# An antibody Fv against a bacterial DUF1858 protein

The target is a bacterial protein containing a DUF1858 domain, and the sequence used here may be just one domain of it.

Target: MQKTESEREEPIHPSMTLLEVVSRYRGSEEVFRRFDEKAGVCLCCKALFDSLETIAVTYHLDLEELLQTLKKWISEKTLWEPDRSA

Starting Fv: VH: QVQLVQSGAEVKKPGSSVKVSCKASGGTFRSNLYSWVRQAPGQGLEWMGGIVPIVGFINYAQKFQGRVTITADESTSTAYMELSSLRSEDTAVYYCARLSNRDEVERLGPHGDRYIWGQGTTVTVSS VL: QSALTQPASVSASPGQSITISCTGTSSDIGRYDLVSWYQQHPGKAPKLLIFDVSKRASGVSHRFSGSKSGNTASLTISGLQAEDEADYYCASLNEDTELVFGTGTKVTVL

Modelled complex:
Amino acid sequence: MQKTESEREEPIHPSMTLLEVVSRYRGSEEVFRRFDEKAGVCLCCKALFDSLETIAVTYHLDLEELLQTLKKWISEKTLWEPDRSA
Amino acid sequence: QVQLVQSGAEVKKPGSSVKVSCKASGGTFRSNLYSWVRQAPGQGLEWMGGIVPIVGFINYAQKFQGRVTITADESTSTAYMELSSLRSEDTAVYYCARLSNRDEVERLGPHGDRYIWGQGTTVTVSS
Amino acid sequence: QSALTQPASVSASPGQSITISCTGTSSDIGRYDLVSWYQQHPGKAPKLLIFDVSKRASGVSHRFSGSKSGNTASLTISGLQAEDEADYYCASLNEDTELVFGTGTKVTVL
């Protein structure tokens, strides 16, 4: 029913902005760089404050592919790392 | 509380440069947008440029391209703006402003300030 | 990076309501919900009133409210008071991560 630990390990939501993703998962900007060619723009320049969902629509990317690529990248870099808070 | 504290007022001669600092205290430094905005006497607010340190993004207003340099030092949580080839028209109050990302606003509380401004730095350019 | 368009001035009597428009494009106000409004009294730094289109900054009176429709944002000041006499600026982030300011509106309380 409620999977608290699984939900805490769910790393990426379509409503997160690009800036939120790279802030939570440092180094993840390299995933967005992989999508720049298909998007035709520098996503880290043009889409910092766009949600992942909006990025997919705007730049004609496959949202599920983007989400899964990010999730895979995060799992390979170990468990989720929180944003750098003071 | 997140605060932005700027360096003090400066009097400069035409043709020289000024470098204004903006030290952030509290909160996370590198994951926000830091903008530089100026206001000449009796004029509106004019965006000069900005930096998002975590991704190394820097952008400058076309009007200032070639004269402005914006940098950030993560070890001191300080953003800088340097304006070269000063003219009398550059006399203004220079502000740094931080646009916090959504996670930072939520971390600071439901009413956390999305935009935080420094106190301003008066730069006077006169012969 | 054209400035956002605001009326140059608006005036009303104490107790009345005024609305200040802020018109941009689909690349800024129409793109994001990142509109902010600032109040500036003479000789003072800008003070944040509204952020994220409609959220009041800490300590700001409920007399101030914000909204947007399409490419136009609005600041409404209800129950106008003498201390509301000031310059008001809107701002929006645009698709190039620039902070675009409005041209400013002088509010006069009659």

The site on the target combines a helical stretch, bearing Leu19, Glu20, Val22, Ser23 and Arg24, with a segment running from Cys44 to Asp50, where Leu48 and Phe49 sit in a loop. Arg26, Glu29, Arg33 and Tyr59 also belong to it.

Binder residues carry the prefix VH or VL, and unprefixed residues are the target's. Numbering is sequential along each chain and follows no antibody scheme. Every structure and every effect on binding here is computed, and none is measured. Each trial modifies the incumbent, the best design so far, and its changes are kept only if it comes out ahead.

## VL at Lys46, Phe49 and Asp50

Taken alone, the VL Y32E variant may well bind far less tightly than the incumbent, according to the prediction. VL Tyr32, in CDR-L1, lies against Phe49 and Asp50, whereas the variant cannot be placed reliably. Glutamate removes a ring and brings negative charge toward Asp50, and either could be costly.

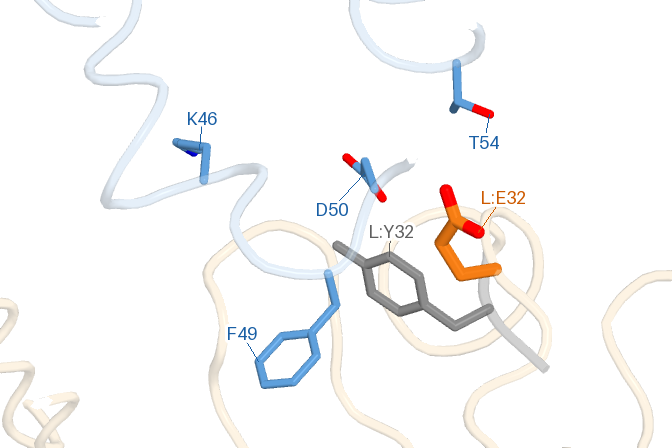
VL Y32E near Lys46, Phe49, Asp50 and Thr54, with the old side chain gray, the new one orange and target residues blue. Each close-up shows one of several predicted models, with close polar atoms joined by dashes; the description keeps to bonds found in a majority of the models.

When it comes to VL R31S with VL D96T, predicted binding gets much worse. VL Arg31 (CDR-L1) forms a salt bridge with Asp50 and a hydrogen bond to Tyr59, while VL Asp96 (CDR-L3) pairs with Lys46. Short, neutral replacements cannot form salt bridges, which may explain why no dependable pose emerges.

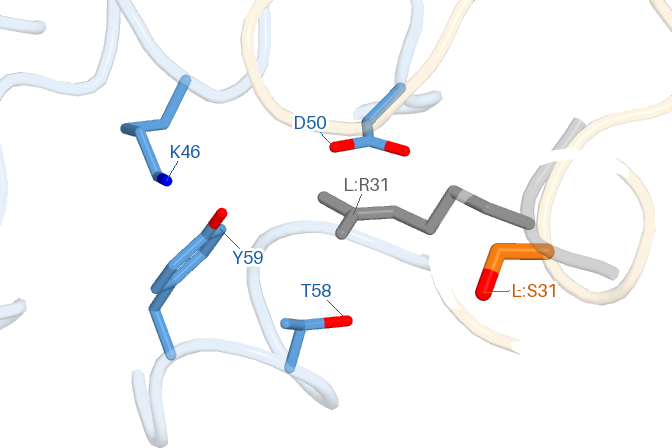
VL R31S, laid onto the earlier design's pose, near Lys46, Asp50, Thr58 and Tyr59.

When VL Y32I is introduced, modelled binding declines. Isoleucine keeps no consistent contact with the target, and neighboring VL Arg31 loses its bridge to Asp50. Hydrophobicity alone seems a poor substitute for tyrosine's shape and reach.

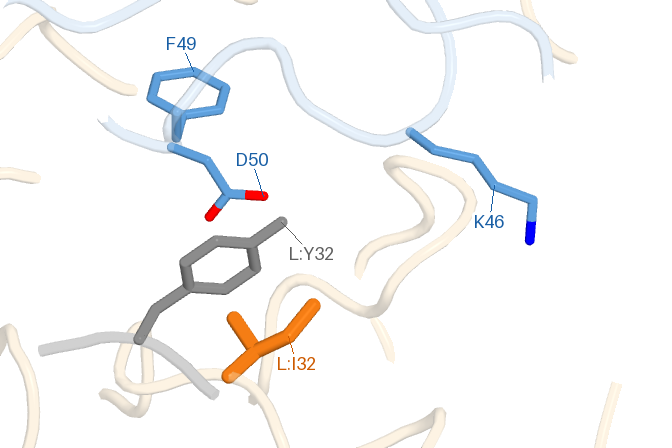
VL Y32I near Lys46, Phe49 and Asp50.

## Leu48 and the rim of the site

The predicted affinity with VH V52I trails the incumbent's by a wide margin. In CDR-H2, valine rests against Leu48. Isoleucine also reaches Phe49, while VL Thr97 loses its hydrogen bond to the Cys45 backbone. Crowding is possible, but these contacts do not explain so large a drop.

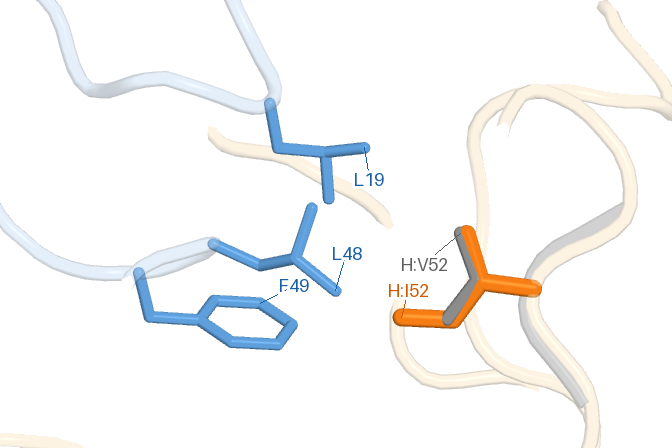
VH V52I near Leu19, Leu48 and Phe49.

The computed effect of VH S31K with VL E95D is a large reduction in binding. VH Ser31 (CDR-H1) only grazes Leu19 and Ser23, and VL Glu95 (CDR-L3) only grazes Cys45 and Lys46. The variant has no trustworthy pose, and such faint contacts leave the cause unclear.

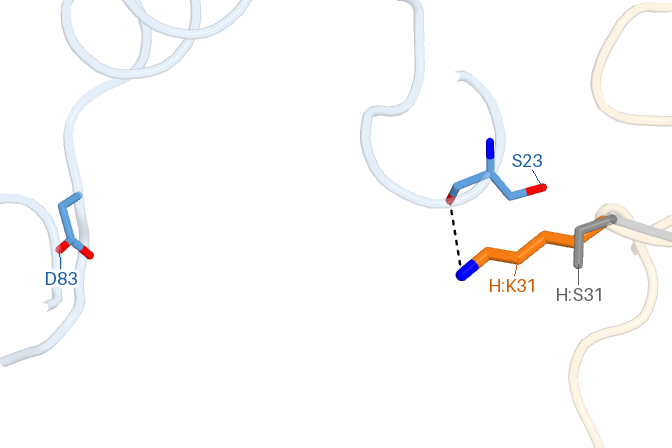
VH S31K near Ser23 and Asp83.

The variant combining VH D103E and VL E95N is expected to bind more tightly and becomes the incumbent. In CDR-H3, VH Asp103 pairs with Arg24 but presses against the like-charged Glu20. The longer glutamate keeps the bridge and escapes Glu20, plausibly easing repulsion. VL Asn95 merely brushes Lys46. Elsewhere, VL Thr97 gains contact with Phe49 and VH Ile54 leaves Ser23. Neither change can be credited separately.

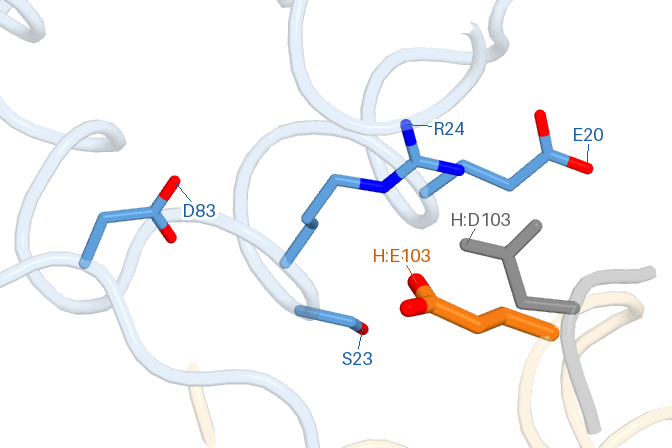
VH D103E near Glu20, Ser23, Arg24 and Asp83.

## Charged residues around the site

With VH R30K and VL Y32F, predicted binding gets far worse, and the pose becomes uncertain. VH Arg30 (CDR-H1) lies against Arg26, and lysine retains that like-charge pairing. Phenylalanine lacks the hydroxyl with which VL Tyr32 now appears to hydrogen-bond to Asp50. That loss may matter, although the lysine could also be responsible.

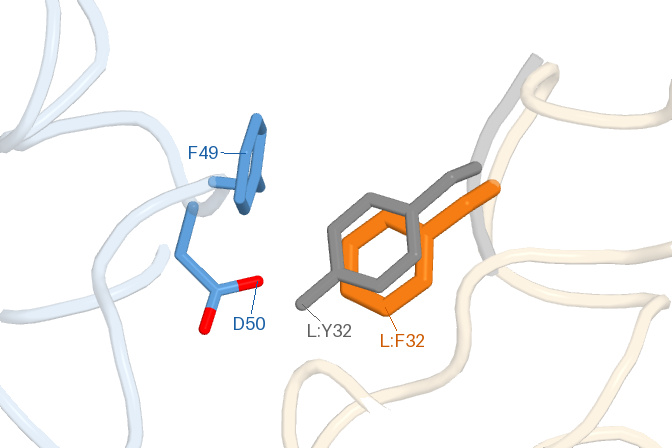
VL Y32F, laid onto the earlier design's pose, near Phe49 and Asp50.

When VH R102Y and VL L93F enter the incumbent, modelled binding declines steeply. In CDR-H3, tyrosine still touches Glu20 but gives up arginine's salt bridge. In CDR-L3, phenylalanine meets Phe49 as leucine does. VH Glu103 settles against Arg24, but VH Val55 leaves Leu48 and VH Asn101 leaves Leu19. Lost charge pairing and added bulk are both plausible causes.

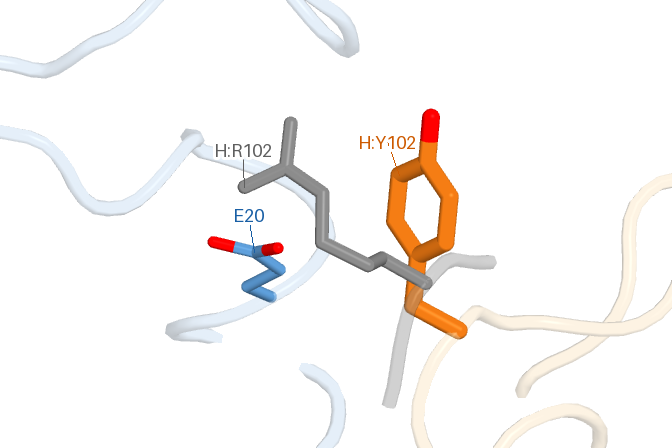
VH R102Y beside Glu20.

The expected affinity with VL N95D and VL D96Y falls far below the incumbent's, with no reliable pose. VL Asn95 hardly reaches Lys46, while VL Asp96 forms a salt bridge with it that tyrosine cannot. Moving the acid one position along apparently does not compensate.

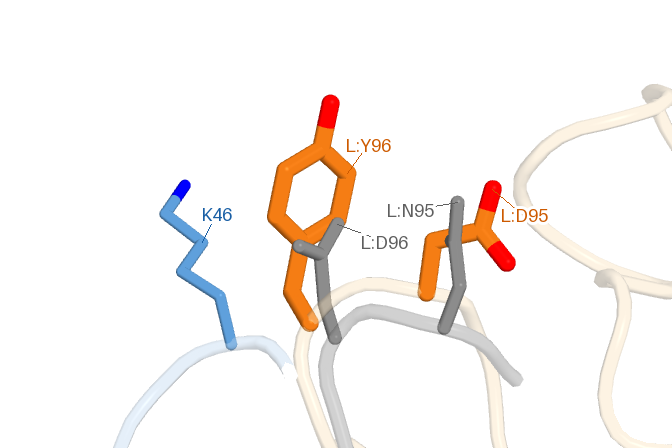
VL D96Y and VL N95D near Lys46.

The predicted effect of VH R30Y with VH F57M is an improvement, and both are carried forward. Tyrosine lies against Arg26 without arginine's repelling charge. Arg26 also gains contact with VH Ile54 and a salt bridge with VH Glu74 in the framework. In CDR-H2, methionine keeps phenylalanine's contact with Cys45 but loses Leu48.

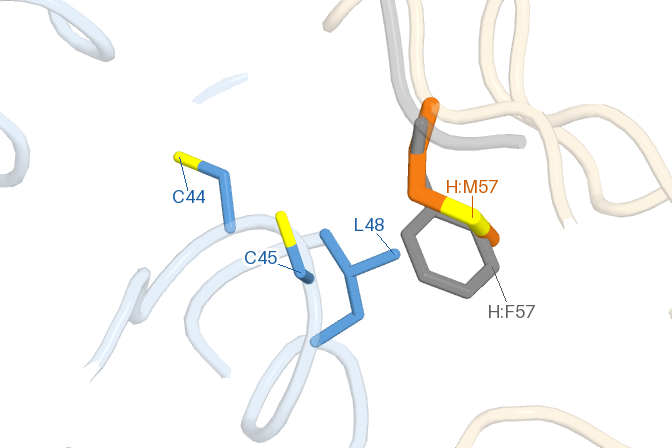
VH F57M near Cys44, Cys45 and Leu48.

## The surface from Cys45 to Phe49

A variant carrying VH L99V and VL D96A is predicted to bind less tightly than the incumbent. In CDR-H3, valine still contacts Phe49, as leucine does. Alanine gives up the Lys46 salt bridge and only skims Cys45. That is the more visible loss, though the smaller valine may contribute.

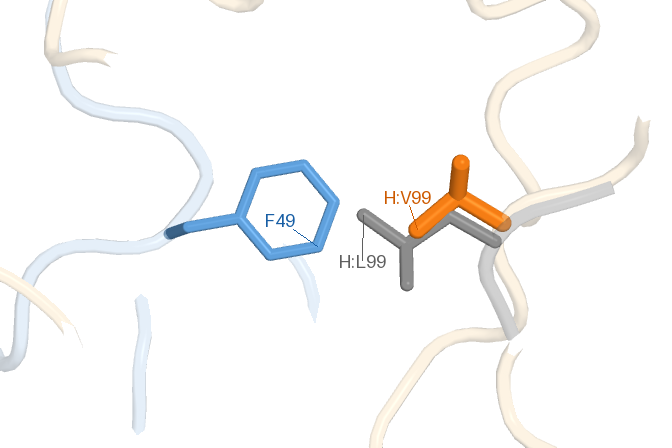
VH L99V beside Phe49.

As for VH M57F, computed binding stays about where it was, so methionine remains. Both side chains lie against Cys45. Because this reversal costs little or nothing, the earlier paired gain probably comes from VH R30Y.

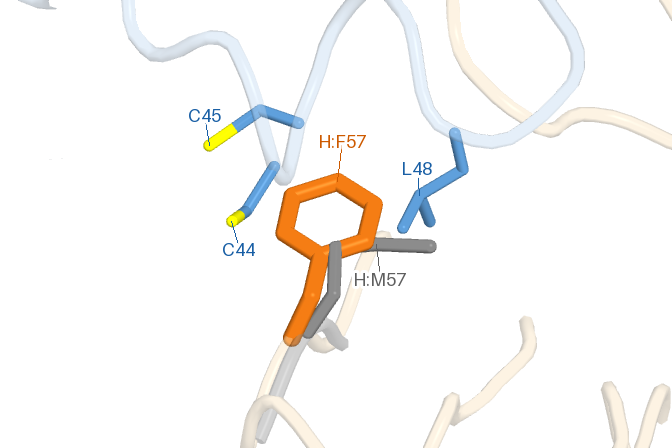
VH M57F near Cys44, Cys45 and Leu48.

When VH L33D and VH L99F are introduced, predicted binding drops sharply. Both leucines contact Phe49, VH Leu33 doing so from CDR-H1. Phenylalanine keeps its contact, but aspartate scarcely reaches the ring. A charge beside this nonpolar surface is probably unfavorable, and the larger ring may add strain.

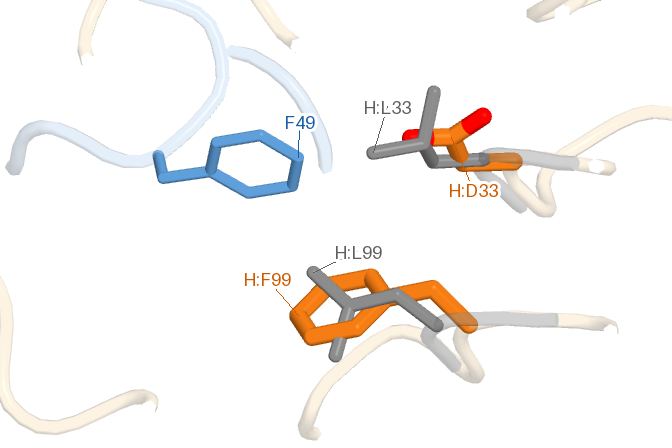
VH L99F and VH L33D around Phe49.

The modelled affinity with VH L33W trails that of the incumbent. Tryptophan contacts Phe49 just as leucine does, so the contacts give no explanation. Leucine's shape may simply fit better.

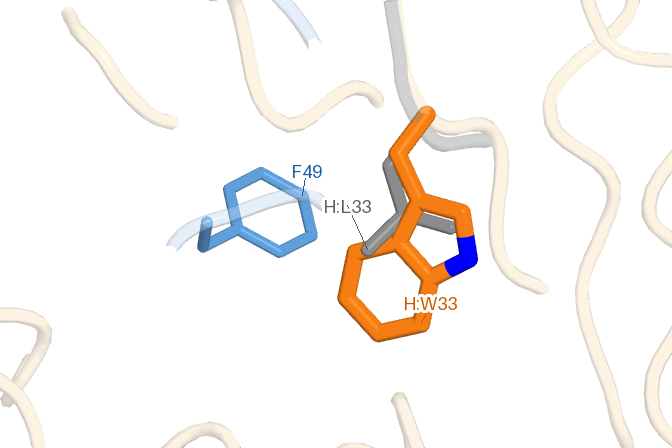
VH L33W beside Phe49.

The expected effect of VL N95E with VL T97Y is a large loss of binding. Position 95 stays marginal, near Lys46. In CDR-L3, VL Thr97 touches Phe49 and hydrogen-bonds to the Cys45 backbone. Tyrosine spreads over Cys45, Lys46, Leu48 and Phe49 and bonds to the backbone from Lys46 to Leu48. However, VH Leu33 loses Phe49 and VL Tyr32 loses Asp50, suggesting that the new contacts displace more useful ones.

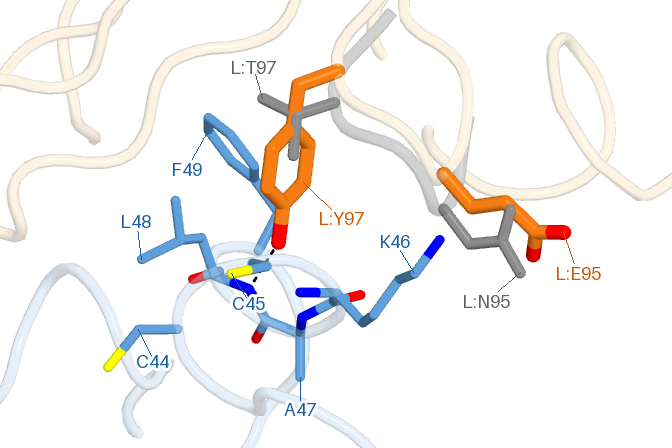
VL T97Y and VL N95E beside target residues Cys44 through Phe49.

Together, VH L33M and VL L93F are predicted to bind less tightly than the incumbent. Methionine makes only glancing contact with Phe49, while phenylalanine retains it. The VH Ser31 backbone gains a hydrogen bond to Ser23 and VH Glu103 rests against Arg24. VH Asn101 leaves Leu19, as in the earlier trial with VL L93F, hinting that this ring shifts the fit.

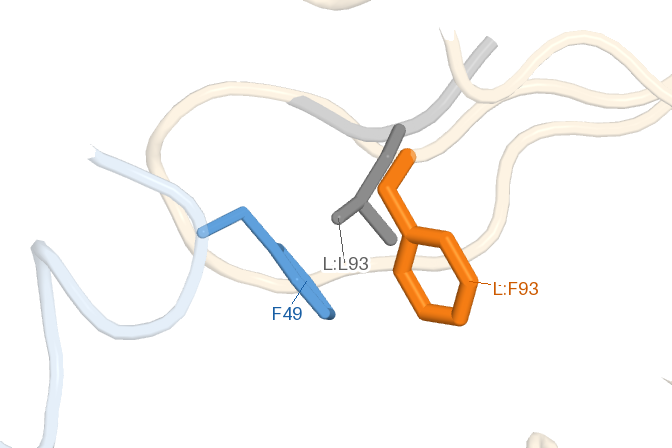
VL L93F beside Phe49.

When it comes to VL T97I, predicted binding gets better, and the change joins the incumbent. Isoleucine gives up the Cys45 hydrogen bond and only brushes Leu48 and Phe49. Meanwhile, VH Met57 gains contact with Leu48, and VH Glu103 with Arg24. The benefit may be indirect, with a compact nonpolar side chain letting the Fv seat better.

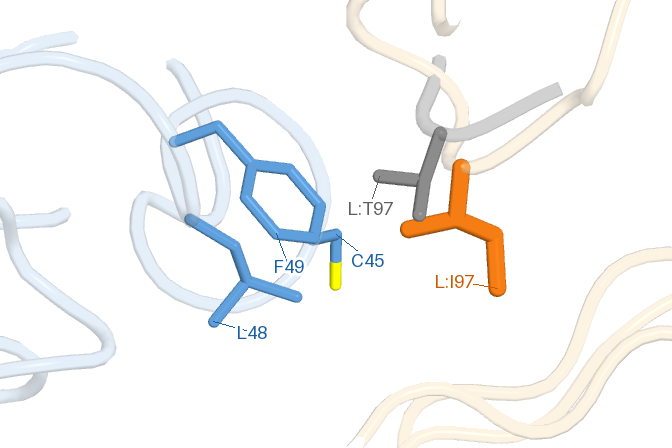
VL T97I near Cys45, Leu48 and Phe49.

## Phe49 and Glu20

When VH L33I and VH R102S are introduced, computed binding declines. Isoleucine keeps the Phe49 contact, and serine still touches Glu20 but trades the salt bridge for a hydrogen bond. VL Ile97 moves against Phe49, yet VH Val55 and VH Met57 lose Leu48, and VL Arg31 loses Tyr59. Either a weaker hold on Glu20 or altered packing could be responsible.

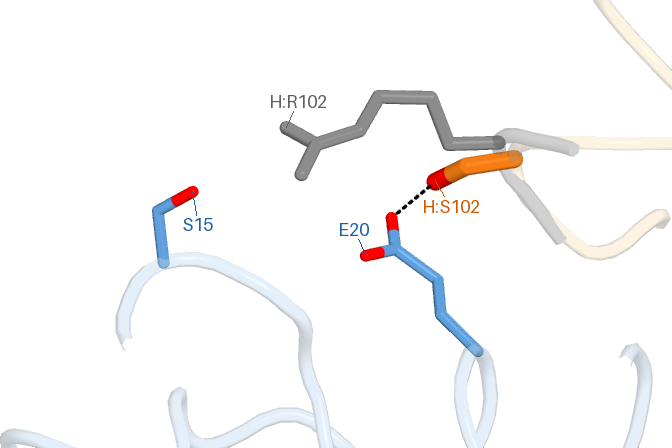
VH R102S near Ser15 and Glu20.

## What the target wants from a binder

The best design carries VH R30Y, VH F57M, VH D103E, VL E95N and VL T97I. It is predicted to bind far better than the starting Fv, and its interface is modelled with confidence.

Final Fv: VH: QVQLVQSGAEVKKPGSSVKVSCKASGGTFYSNLYSWVRQAPGQGLEWMGGIVPIVGMINYAQKFQGRVTITADESTSTAYMELSSLRSEDTAVYYCARLSNREEVERLGPHGDRYIWGQGTTVTVSS VL: QSALTQPASVSASPGQSITISCTGTSSDIGRYDLVSWYQQHPGKAPKLLIFDVSKRASGVSHRFSGSKSGNTASLTISGLQAEDEADYYCASLNNDIELVFGTGTKVTVL

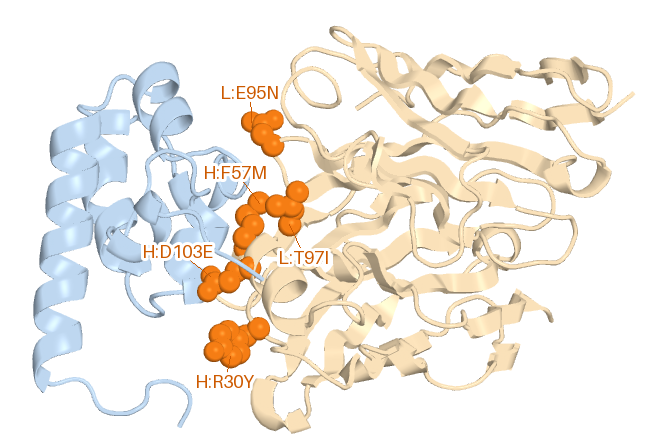
The whole final complex, with the target pale blue, the binder pale orange and side chains that differ from the start as orange spheres.

The predictions favor a closely fitted nonpolar center. Phe49 is met by leucines at VH 33, VH 99, VL 34 and VL 93, and by VL Tyr32, which also hydrogen-bonds to Asp50. Leu48 is met by VH Val52, VH Val55 and VH Met57, although phenylalanine does about as well at VH 57. At VL 97, isoleucine is preferred to threonine.

Around that center, they favor complementary charges: VL Arg31 for Asp50, VL Asp96 for Lys46, VH Arg102 for Glu20 and VH Glu103 for Arg24. Arg26 suits a neutral tyrosine at VH 30, with VH Glu74 as its charge partner. Support for these residues comes from paired changes and modelled contacts, so their individual worth is less certain.

The predictions argue against placing like charges together, removing those salt bridges, replacing VL Tyr32, or enlarging VH Val52 and the leucines around Phe49. Extra contacts from one side chain are worth seeking only if its neighbors keep their fit.